Scientist: The target is a DUF1905 domain-containing protein from Alphaproteobacteria: MTDLTLEFTAVLWASAGPGAWYFLTLPADSAAQIRFFRQRHPGFGTLRVTATLGGSRWATSLFPDKASGSFFLPVKADVRRREGLHPGIEATVSLTLSL

The starting minibinder is: SDDDEEDNEVYDQIAGGFGEIIQRFIYGEAPNNIAELRALRNELRRLLRKAKKNAEAIEERGDDSELIDDFDALIDLMEDLLKAIEAQIKALLA

The two are predicted to dock like this:
């Protein structure tokens, strides 16, 4: 009731241009779980999460992707370096969201 | 309790505004439009100042360290996007 924990696998991608920013987009089934969870917790659409990817664990947020109806998970440079991540590489992430 | 609720509301407002900037950066004209990139940079700088000010106020009150950690994580992401925007502006001006 107080927490939602989910796991997903997605391919890392980068925004266009030399100032690229790097994301994992949640699969539709994961996004649906989050939307159902949120029915009782309205807000601005962002969600505070704890992410675990490989040996890295950090606090971050999910940001809504209004074009697809899913969420972006940003993957910052230090995590990418530690985990050997580049655009096109598949990553599995565990997320914990609190009420 | 009232301070905690207000602080979380401010956090959510800042994070929401940041999310809108992310949308515009990815899907808008920003990759090819210096004026749009400068607008995003200015808006992001404003949100970043607000986030830092609120985090400092929470810290000064001796309040919940978990929310301070949340603000720090958000600020880190905002600074990373700011660097990305500035790099794109530099590239278009070159």
């Amino acid at each position: 009731m107080t927490d939602l924990t989910l796991e997903f696998t997605a391919v890392l991608w980068a925004s266009a241009g030399p100032g690229a920013w790097y994301f994992l987009t949640l699969p539709a089934d994961s996004a649906a779980q989050i939307r159902f969870f949120r029915q009782r917790h309205p807000g601005f659409g962002t969600l505070r999460v704890t992410a675990t990817l490989g040996g890295s664990r950090w606090a971050t947020s999910l940001f809504p992707d209004k074009a697809s109806g899913s969420f972006f998970l940003p993957v910052k440079a230090d995590v990418r370096r530690r985990e050997g991540l580049h655009p096109g590489i598949e990553a599995t992430v565990s997320l914990t969201l609190s009420l | 309790s009232d301070d905690d609720e207000e602080d979380n509301e401010v956090y959510d407002q800042i994070a929401g505004g940041f999310g809108e900037i992310i949308q515009r950066f990815i899907y808008g004209e920003a990759p090819n439009n210096i004026a749009e990139l400068r607008a995003l940079r200015n808006e992001l700088r404003r949100l970043l100042r607000k986030a830092k000010k609120n985090a400092e106020a929470i810290e000064e009150r001796g309040d919940d360290s978990e929310l301070i950690d949340d603000f720090d994580a958000l600020i880190d992401l905002m600074e990373d996007l700011l660097k990305a925007i500035e790099a794109q502006i530099k590239a278009l001006l070159a």

Colleague: All structures and binding changes here are computed predictions, not measurements.

Scientist: What happens with binder Glu9 to Lys, Ile22 to Phe, Ile26 to Val and Asp76 to Met?

Colleague: That mutant is predicted to bind far worse. In helix 1, Ile22 nestles among target Trp21, Phe23, Phe63 and Phe72, whereas Phe reaches only the first two. Val26 keeps its neighbours, and position 9 makes no lasting contact. In helix 3, Met76 gives up a salt bridge to target Lys76. The starting design remains the template.

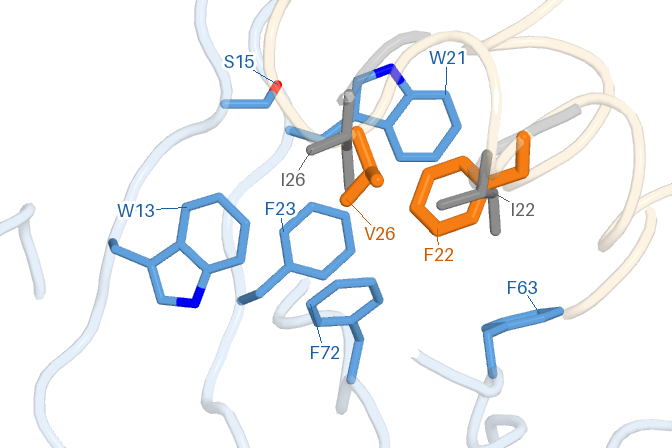
Ile22 to Phe and Ile26 to Val near target Trp21, Phe23 and Phe72, with old side chains gray, new ones orange and target residues blue. Each close-up shows one of several predicted models, with close polar atoms joined by dashes; the discussion ignores those that don't recur across predictions.

Scientist: And Tyr11 to Arg, Gln13 to Glu, Gly16 to Asn and Gln23 to Glu?

Colleague: Predicted binding is much worse. Tyr11 lies against target Arg48 and hydrogen-bonds to target Ser61; Arg instead brings positive charges together. Glu23 likewise sits near the target's negative Asp65, so repulsion may hurt twice. Positions 13 and 16 lose touch with the target.

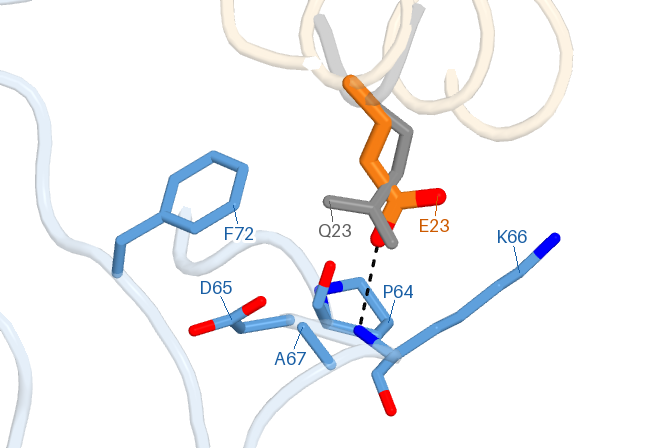
Gln23 to Glu beside target Asp65 and Lys66.

Scientist: What about Asp12 to Ser with Phe18 to Asn?

Colleague: It is predicted to bind far worse, with no reliable placement on the target. Small polar residues probably cannot replace Asp12's salt bridge to target Arg48 and Phe18's hydrophobic contact with target Trp21 and Phe63.

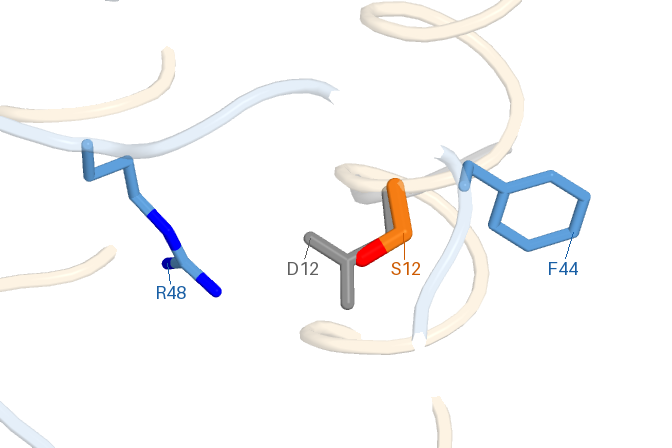
Asp12 to Ser, overlaid on the template's pose, near target Phe44 and Arg48.

Scientist: Asp12 to Pro and Leu77 to Tyr?

Colleague: Expect far worse binding, and the pose is uncertain. Proline removes the charge and tends to disrupt helices. Tyr may be too bulky where Leu77 meets target Trp21, Phe63 and Pro74.

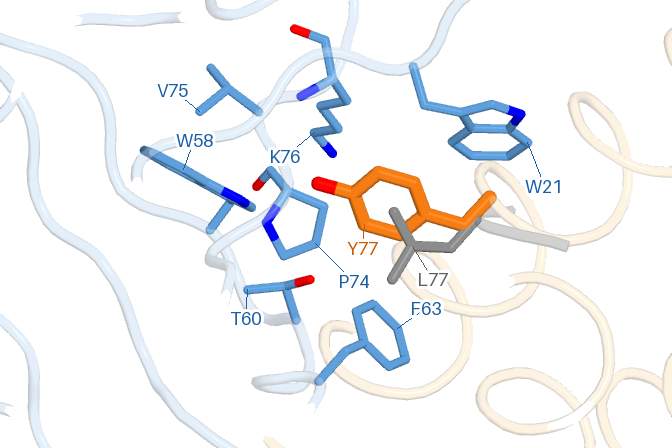
Leu77 to Tyr among target Trp21, Phe63 and Pro74.

Scientist: How does Asp12 to Glu fare with Ile22 to Lys?

Colleague: Far worse in predicted binding, again without a dependable pose. Glu preserves the charge, while Lys would put one into the target's aromatic patch. I suspect the Lys, though the changes aren't separated.

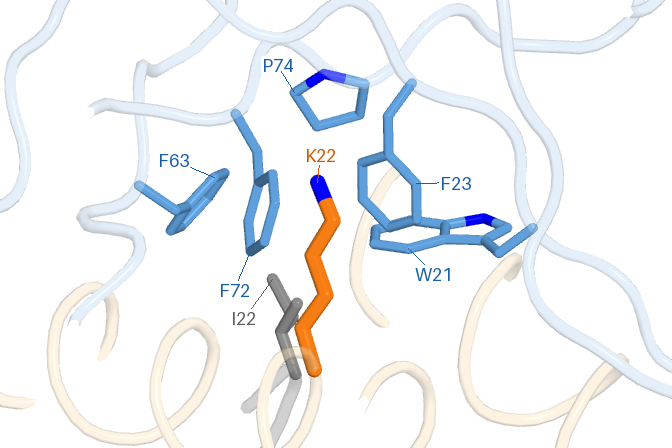
Ile22 to Lys, overlaid on the template's pose, among target Trp21, Phe23, Phe63 and Phe72.

Scientist: Gly19 to Phe and Leu81 to Tyr?

Colleague: This pair is predicted to bind worse. Phe19 gains contact with target Phe63 and Pro64, and Tyr81 still meets target Trp21. But binder Ile22 loses target Phe72, and binder Gln23 loses its hydrogen bond to the target Lys66 backbone. The added bulk may displace helix 1.

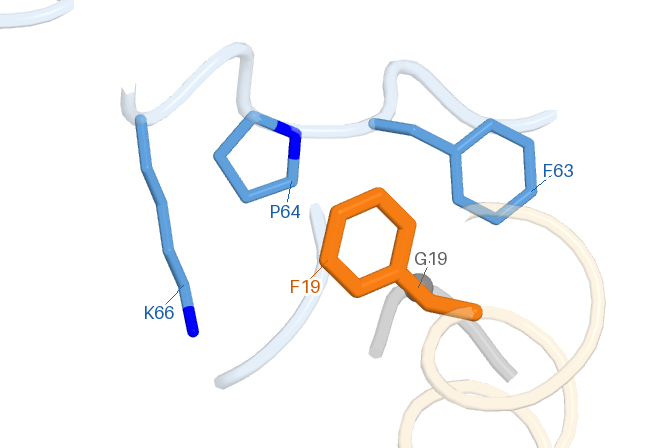
Gly19 to Phe next to target Phe63 and Pro64.

Scientist: What of Tyr11 to Asp with Gln23 to Tyr?

Colleague: Modelled binding is much worse, and the binder has no clear position. Asp might seem suited to target Arg48, but it sacrifices the ring resting there. Tyr23 may fit poorly against the target's Lys66 loop.

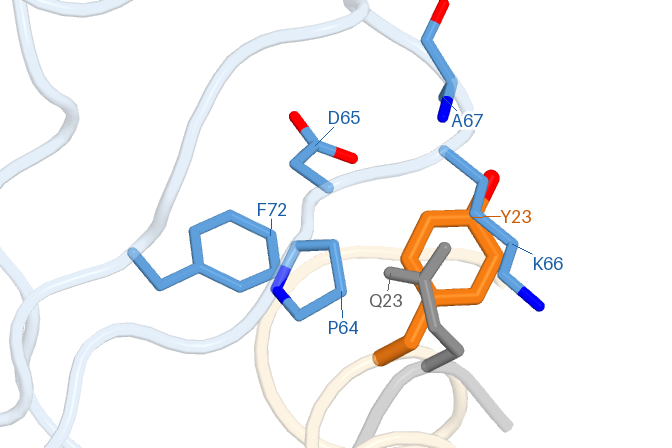
Gln23 to Tyr, overlaid on the template's pose, near target Asp65 and Lys66.

Scientist: Phe18 to Leu and Glu66 to Lys?

Colleague: This mutant is predicted to bind better and becomes the template. Leu18 keeps target Phe63 but releases target Trp21, which now meets binder Ile21 and Phe25 instead of binder Leu77 and Asp80. The smaller side chain may let that tryptophan settle differently. Binder position 66 makes no lasting contact, though its charge could still contribute.

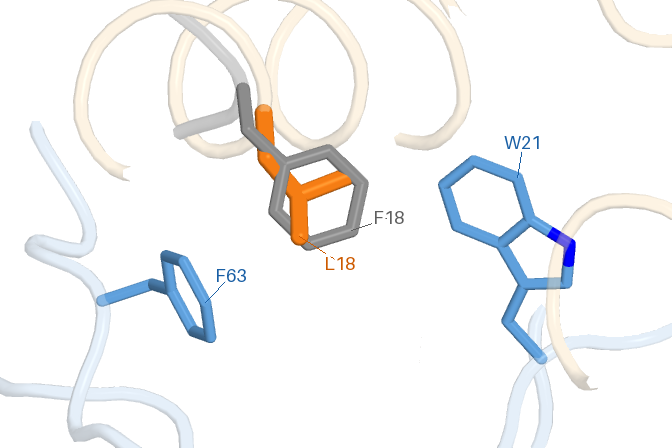
Phe18 to Leu beside target Trp21 and Phe63.

Scientist: Next, Ile22 to Met, Asp76 to Asn, Leu77 to Phe and Leu81 to Glu?

Colleague: They are predicted to bind far worse. Met22 misses target Phe72, Phe77 trades target Phe63 for Trp21, and Asn76 cannot form the salt bridge to target Lys76. Glu81 hydrogen-bonds to target Trp21, but puts charge beside a hydrophobic surface.

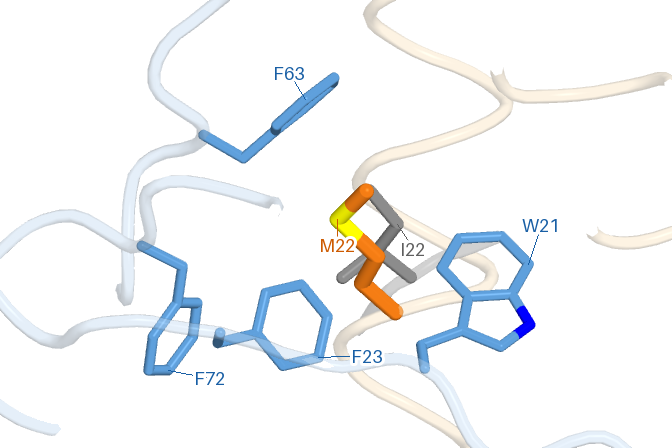
Ile22 to Met among target Trp21, Phe23, Phe63 and Phe72.

Scientist: Gly16 to Arg and Asp70 to Glu?

Colleague: Predicted binding is about the same, so the template stays. Glu70, in helix 3, preserves the salt bridge to target Arg48, suggesting either acid serves. Arg16 only grazes target Gly45 and Thr46.

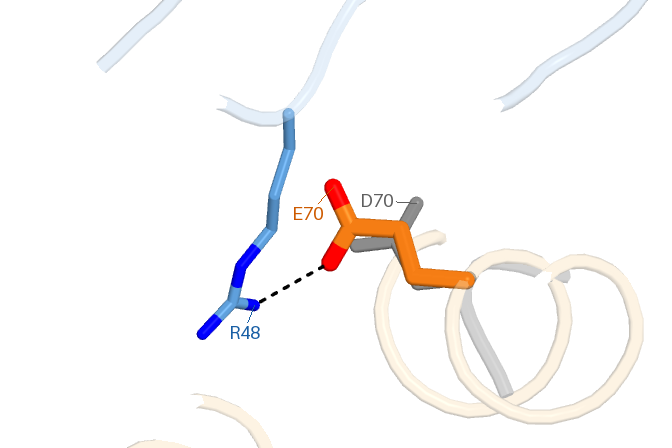
Asp70 to Glu facing target Arg48.

Scientist: What about Asn8 to Ser, Leu18 to Val, Tyr27 to Lys and Leu67 to Asp?

Colleague: The prediction is worse binding. Ser8 and Val18 keep their partners, and new salt bridges join Lys27 to target Asp65 and Asp67 to target Arg48. However, Tyr27 both hydrogen-bonds to target Asp65 and covers target Ala67 and Phe72. Exposed charge pairs may not repay losing that ring.

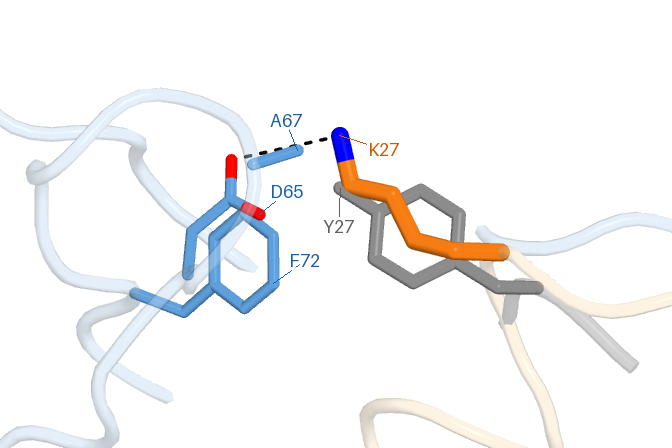
Tyr27 to Lys near target Asp65, Ala67 and Phe72.

Scientist: Gln23 to Asn, Asp70 to Glu, Asp80 to Glu and Ala84 to Gly?

Colleague: Together they are predicted to bind better, and all four enter the template. The shorter Asn23 hydrogen-bonds to the target backbone at Pro64 as well as Lys66. The longer Glu80 gains a salt bridge to target Arg80. Glu70 holds target Arg48 as before, while Gly84 eases off target Gly19. The added polar contacts plausibly help, but neither is isolated.

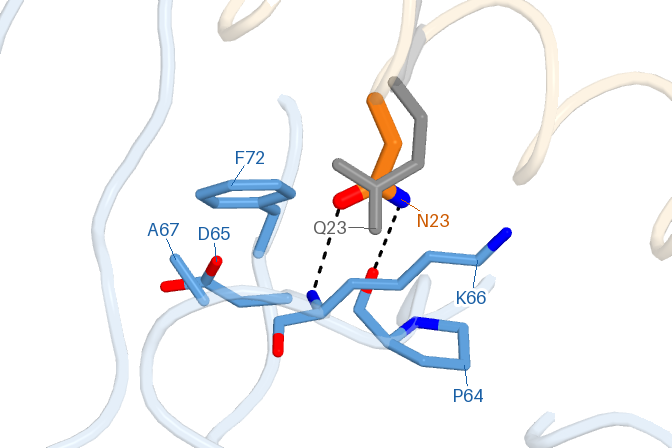
Gln23 to Asn alongside target Pro64 and Lys66.

Scientist: Asp12 to Glu, Asn23 to Arg, Gln88 to Phe and Ala91 to Gln?

Colleague: That set is predicted to bind worse. Glu12 loses Asp's links to target Thr46 and Arg48, so length seems to matter here. Arg23 abandons the backbone hydrogen bonds. Phe88 spreads over target Ala16, Gly17 and Pro18, and Gln91 retains that proline, apparently without compensating.

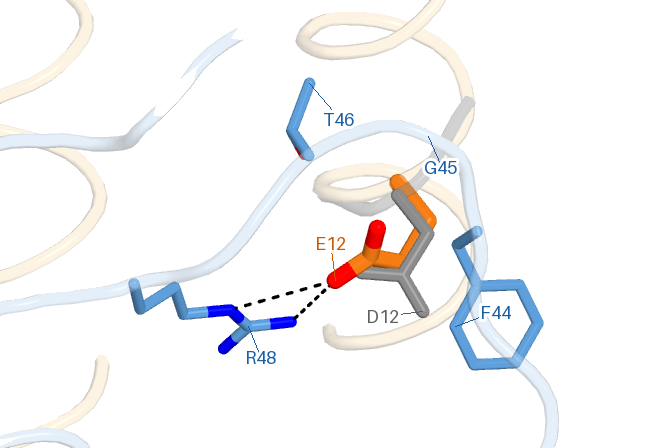
Asp12 to Glu near target Thr46 and Arg48.

Scientist: Ile26 to Val, Tyr27 to Trp, Glu80 to Asp and Leu81 to Val?

Colleague: Much worse binding is predicted. Trp27 loses target Phe72 and the hydrogen bond to target Asp65. Val26 slips off target Phe23, and Asp80 no longer reaches target Arg80. Val81 still touches target Trp21 but loses a backbone hydrogen bond to it. Any of these could contribute.

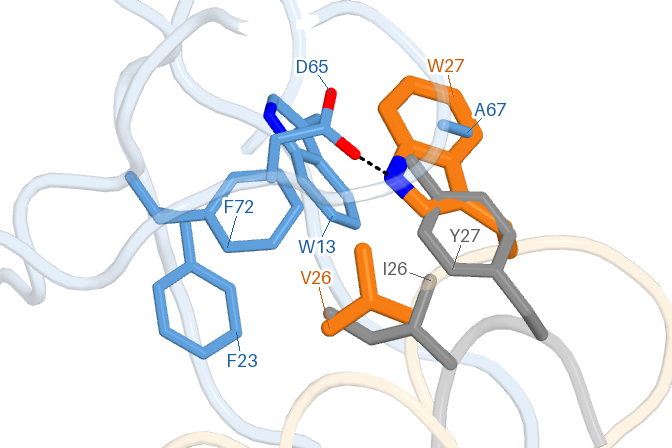
Tyr27 to Trp and Ile26 to Val near target Phe23, Asp65 and Phe72.

Scientist: Tyr11 to Phe, Leu18 to Val, Ile26 to Val and Asn33 to Asp?

Colleague: Predicted binding hardly moves, and the template stands. Phe11 stays against target Arg48 without bonding to target Ser61, so the ring seems more important than the hydroxyl. Val18 keeps target Phe63, Val26 keeps only target Trp13, and loop residue 33 stays clear of the target.

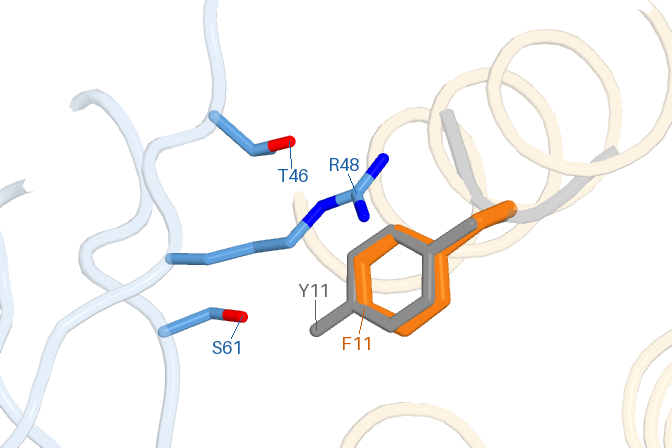
Tyr11 to Phe beside target Arg48 and Ser61.

Scientist: Gly16 to Asp, Glu20 to Val, Ile21 to His and Tyr27 to Lys?

Colleague: This one is predicted to bind far worse. Asp16 gains hydrogen bonds to target Thr46, but Val20 forfeits a salt bridge to target Lys66, and His21 and Lys27 make no lasting contact. Every mutant replacing Tyr27 so far does worse, though always alongside other changes.

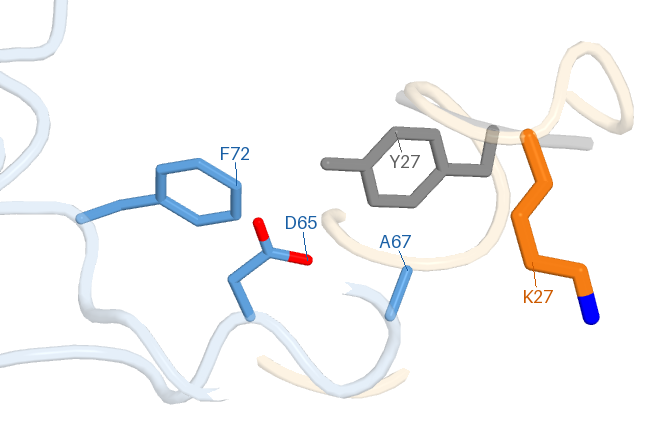
Tyr27 to Lys with target Asp65, Ala67 and Phe72.

Scientist: Tyr11 to Phe, Ala15 to Gly, Phe25 to Val and Glu80 to Asp?

Colleague: Binding is predicted to be essentially unchanged, so none is kept. Phe11 touches target Thr46 and Arg48, Gly15 only brushes the target, and Val25 retains target Trp21. Asp80 gives up the bridge to target Arg80, suggesting that bridge is dispensable.

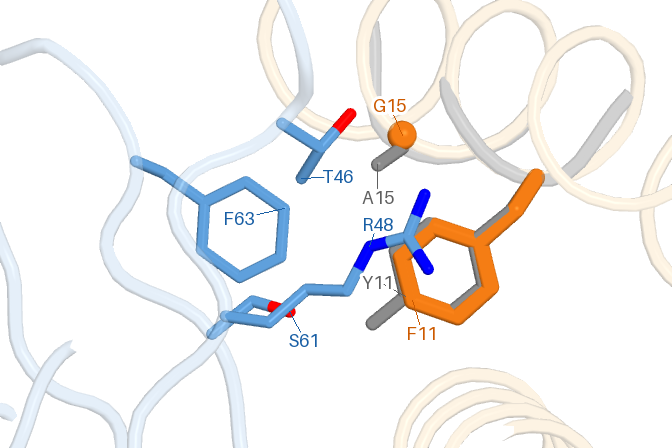
Tyr11 to Phe and Ala15 to Gly near target Thr46, Arg48 and Phe63.

Scientist: And Phe25 to Val with Ile26 to Val?

Colleague: There is no clear predicted difference, and the template stays. Val25 loses target Ser15 but holds Trp21; Val26 loses target Phe23 and Phe72 but holds Trp13. Smaller hydrophobic residues seem adequate here, so Val26 alone probably doesn't explain the earlier setbacks.

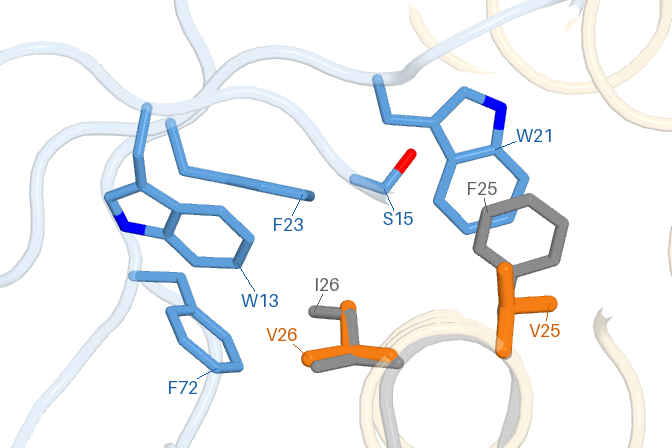
Phe25 to Val and Ile26 to Val near target Trp13, Trp21 and Phe23.

Scientist: Ala15 to Tyr, Ile26 to Tyr, Leu81 to Val and Gly84 to Gln?

Colleague: Predicted binding is far worse. Tyr15 adds contacts with target Ser61 and Phe63, Gln84 hydrogen-bonds to target Ser15, Ala16 and Trp21, and Val81 still touches that tryptophan. Yet Tyr26 leaves the aromatic patch entirely. The larger side chains may keep the helices from seating properly.

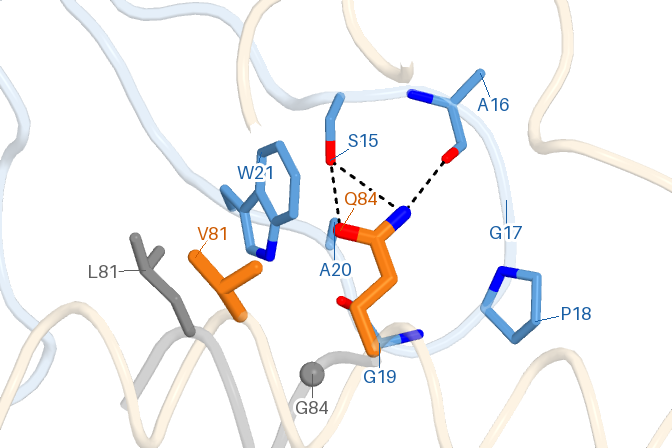
Gly84 to Gln and Leu81 to Val beside target Ser15, Ala16 and Trp21.

Scientist: Which design is best overall?

Colleague: The template carrying Phe18 to Leu, Gln23 to Asn, Glu66 to Lys, Asp70 to Glu, Asp80 to Glu and Ala84 to Gly. It is predicted to bind far better than the start, with a confidently modelled interface: SDDDEEDNEVYDQIAGGLGEIINRFIYGEAPNNIAELRALRNELRRLLRKAKKNAEAIEERGDDSKLIDEFDALIDLMEELLKGIEAQIKALLA

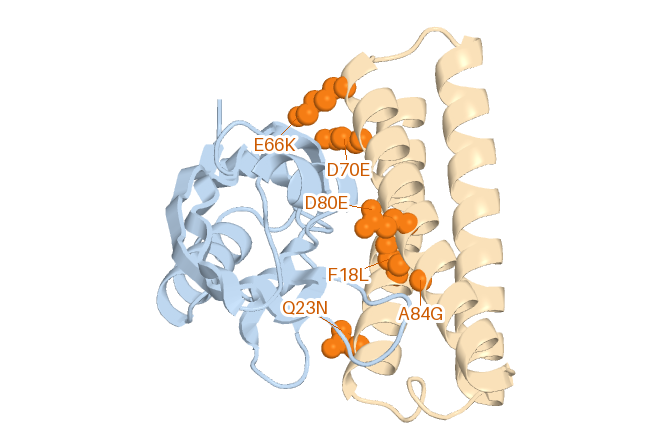
The final complex, with the target pale blue, the binder pale orange and side chains that differ from the start as orange spheres.

Scientist: So what does this target want from a binder?

Colleague: The predictions favor moderately sized aliphatic residues against its aromatic patch of Trp13, Trp21, Phe23, Phe63 and Phe72: binder Ile22, Leu77 and Leu81, with Leu or Val at 18 and Ile or Val at 26. Around target Arg48, they favor a ring at binder position 11, Asp at 12 and either acid at 70. The target loop from Pro64 to Ala67 suits binder Glu20, Asn23 and Tyr27.

Since changes come in groups, individual preferences remain inferences. The predictions argue against charge in the aromatic patch, like charges near target Arg48 or Asp65, and bulk at binder positions 15, 19 and 84. Extra contacts seem not to repay disturbing the central packing.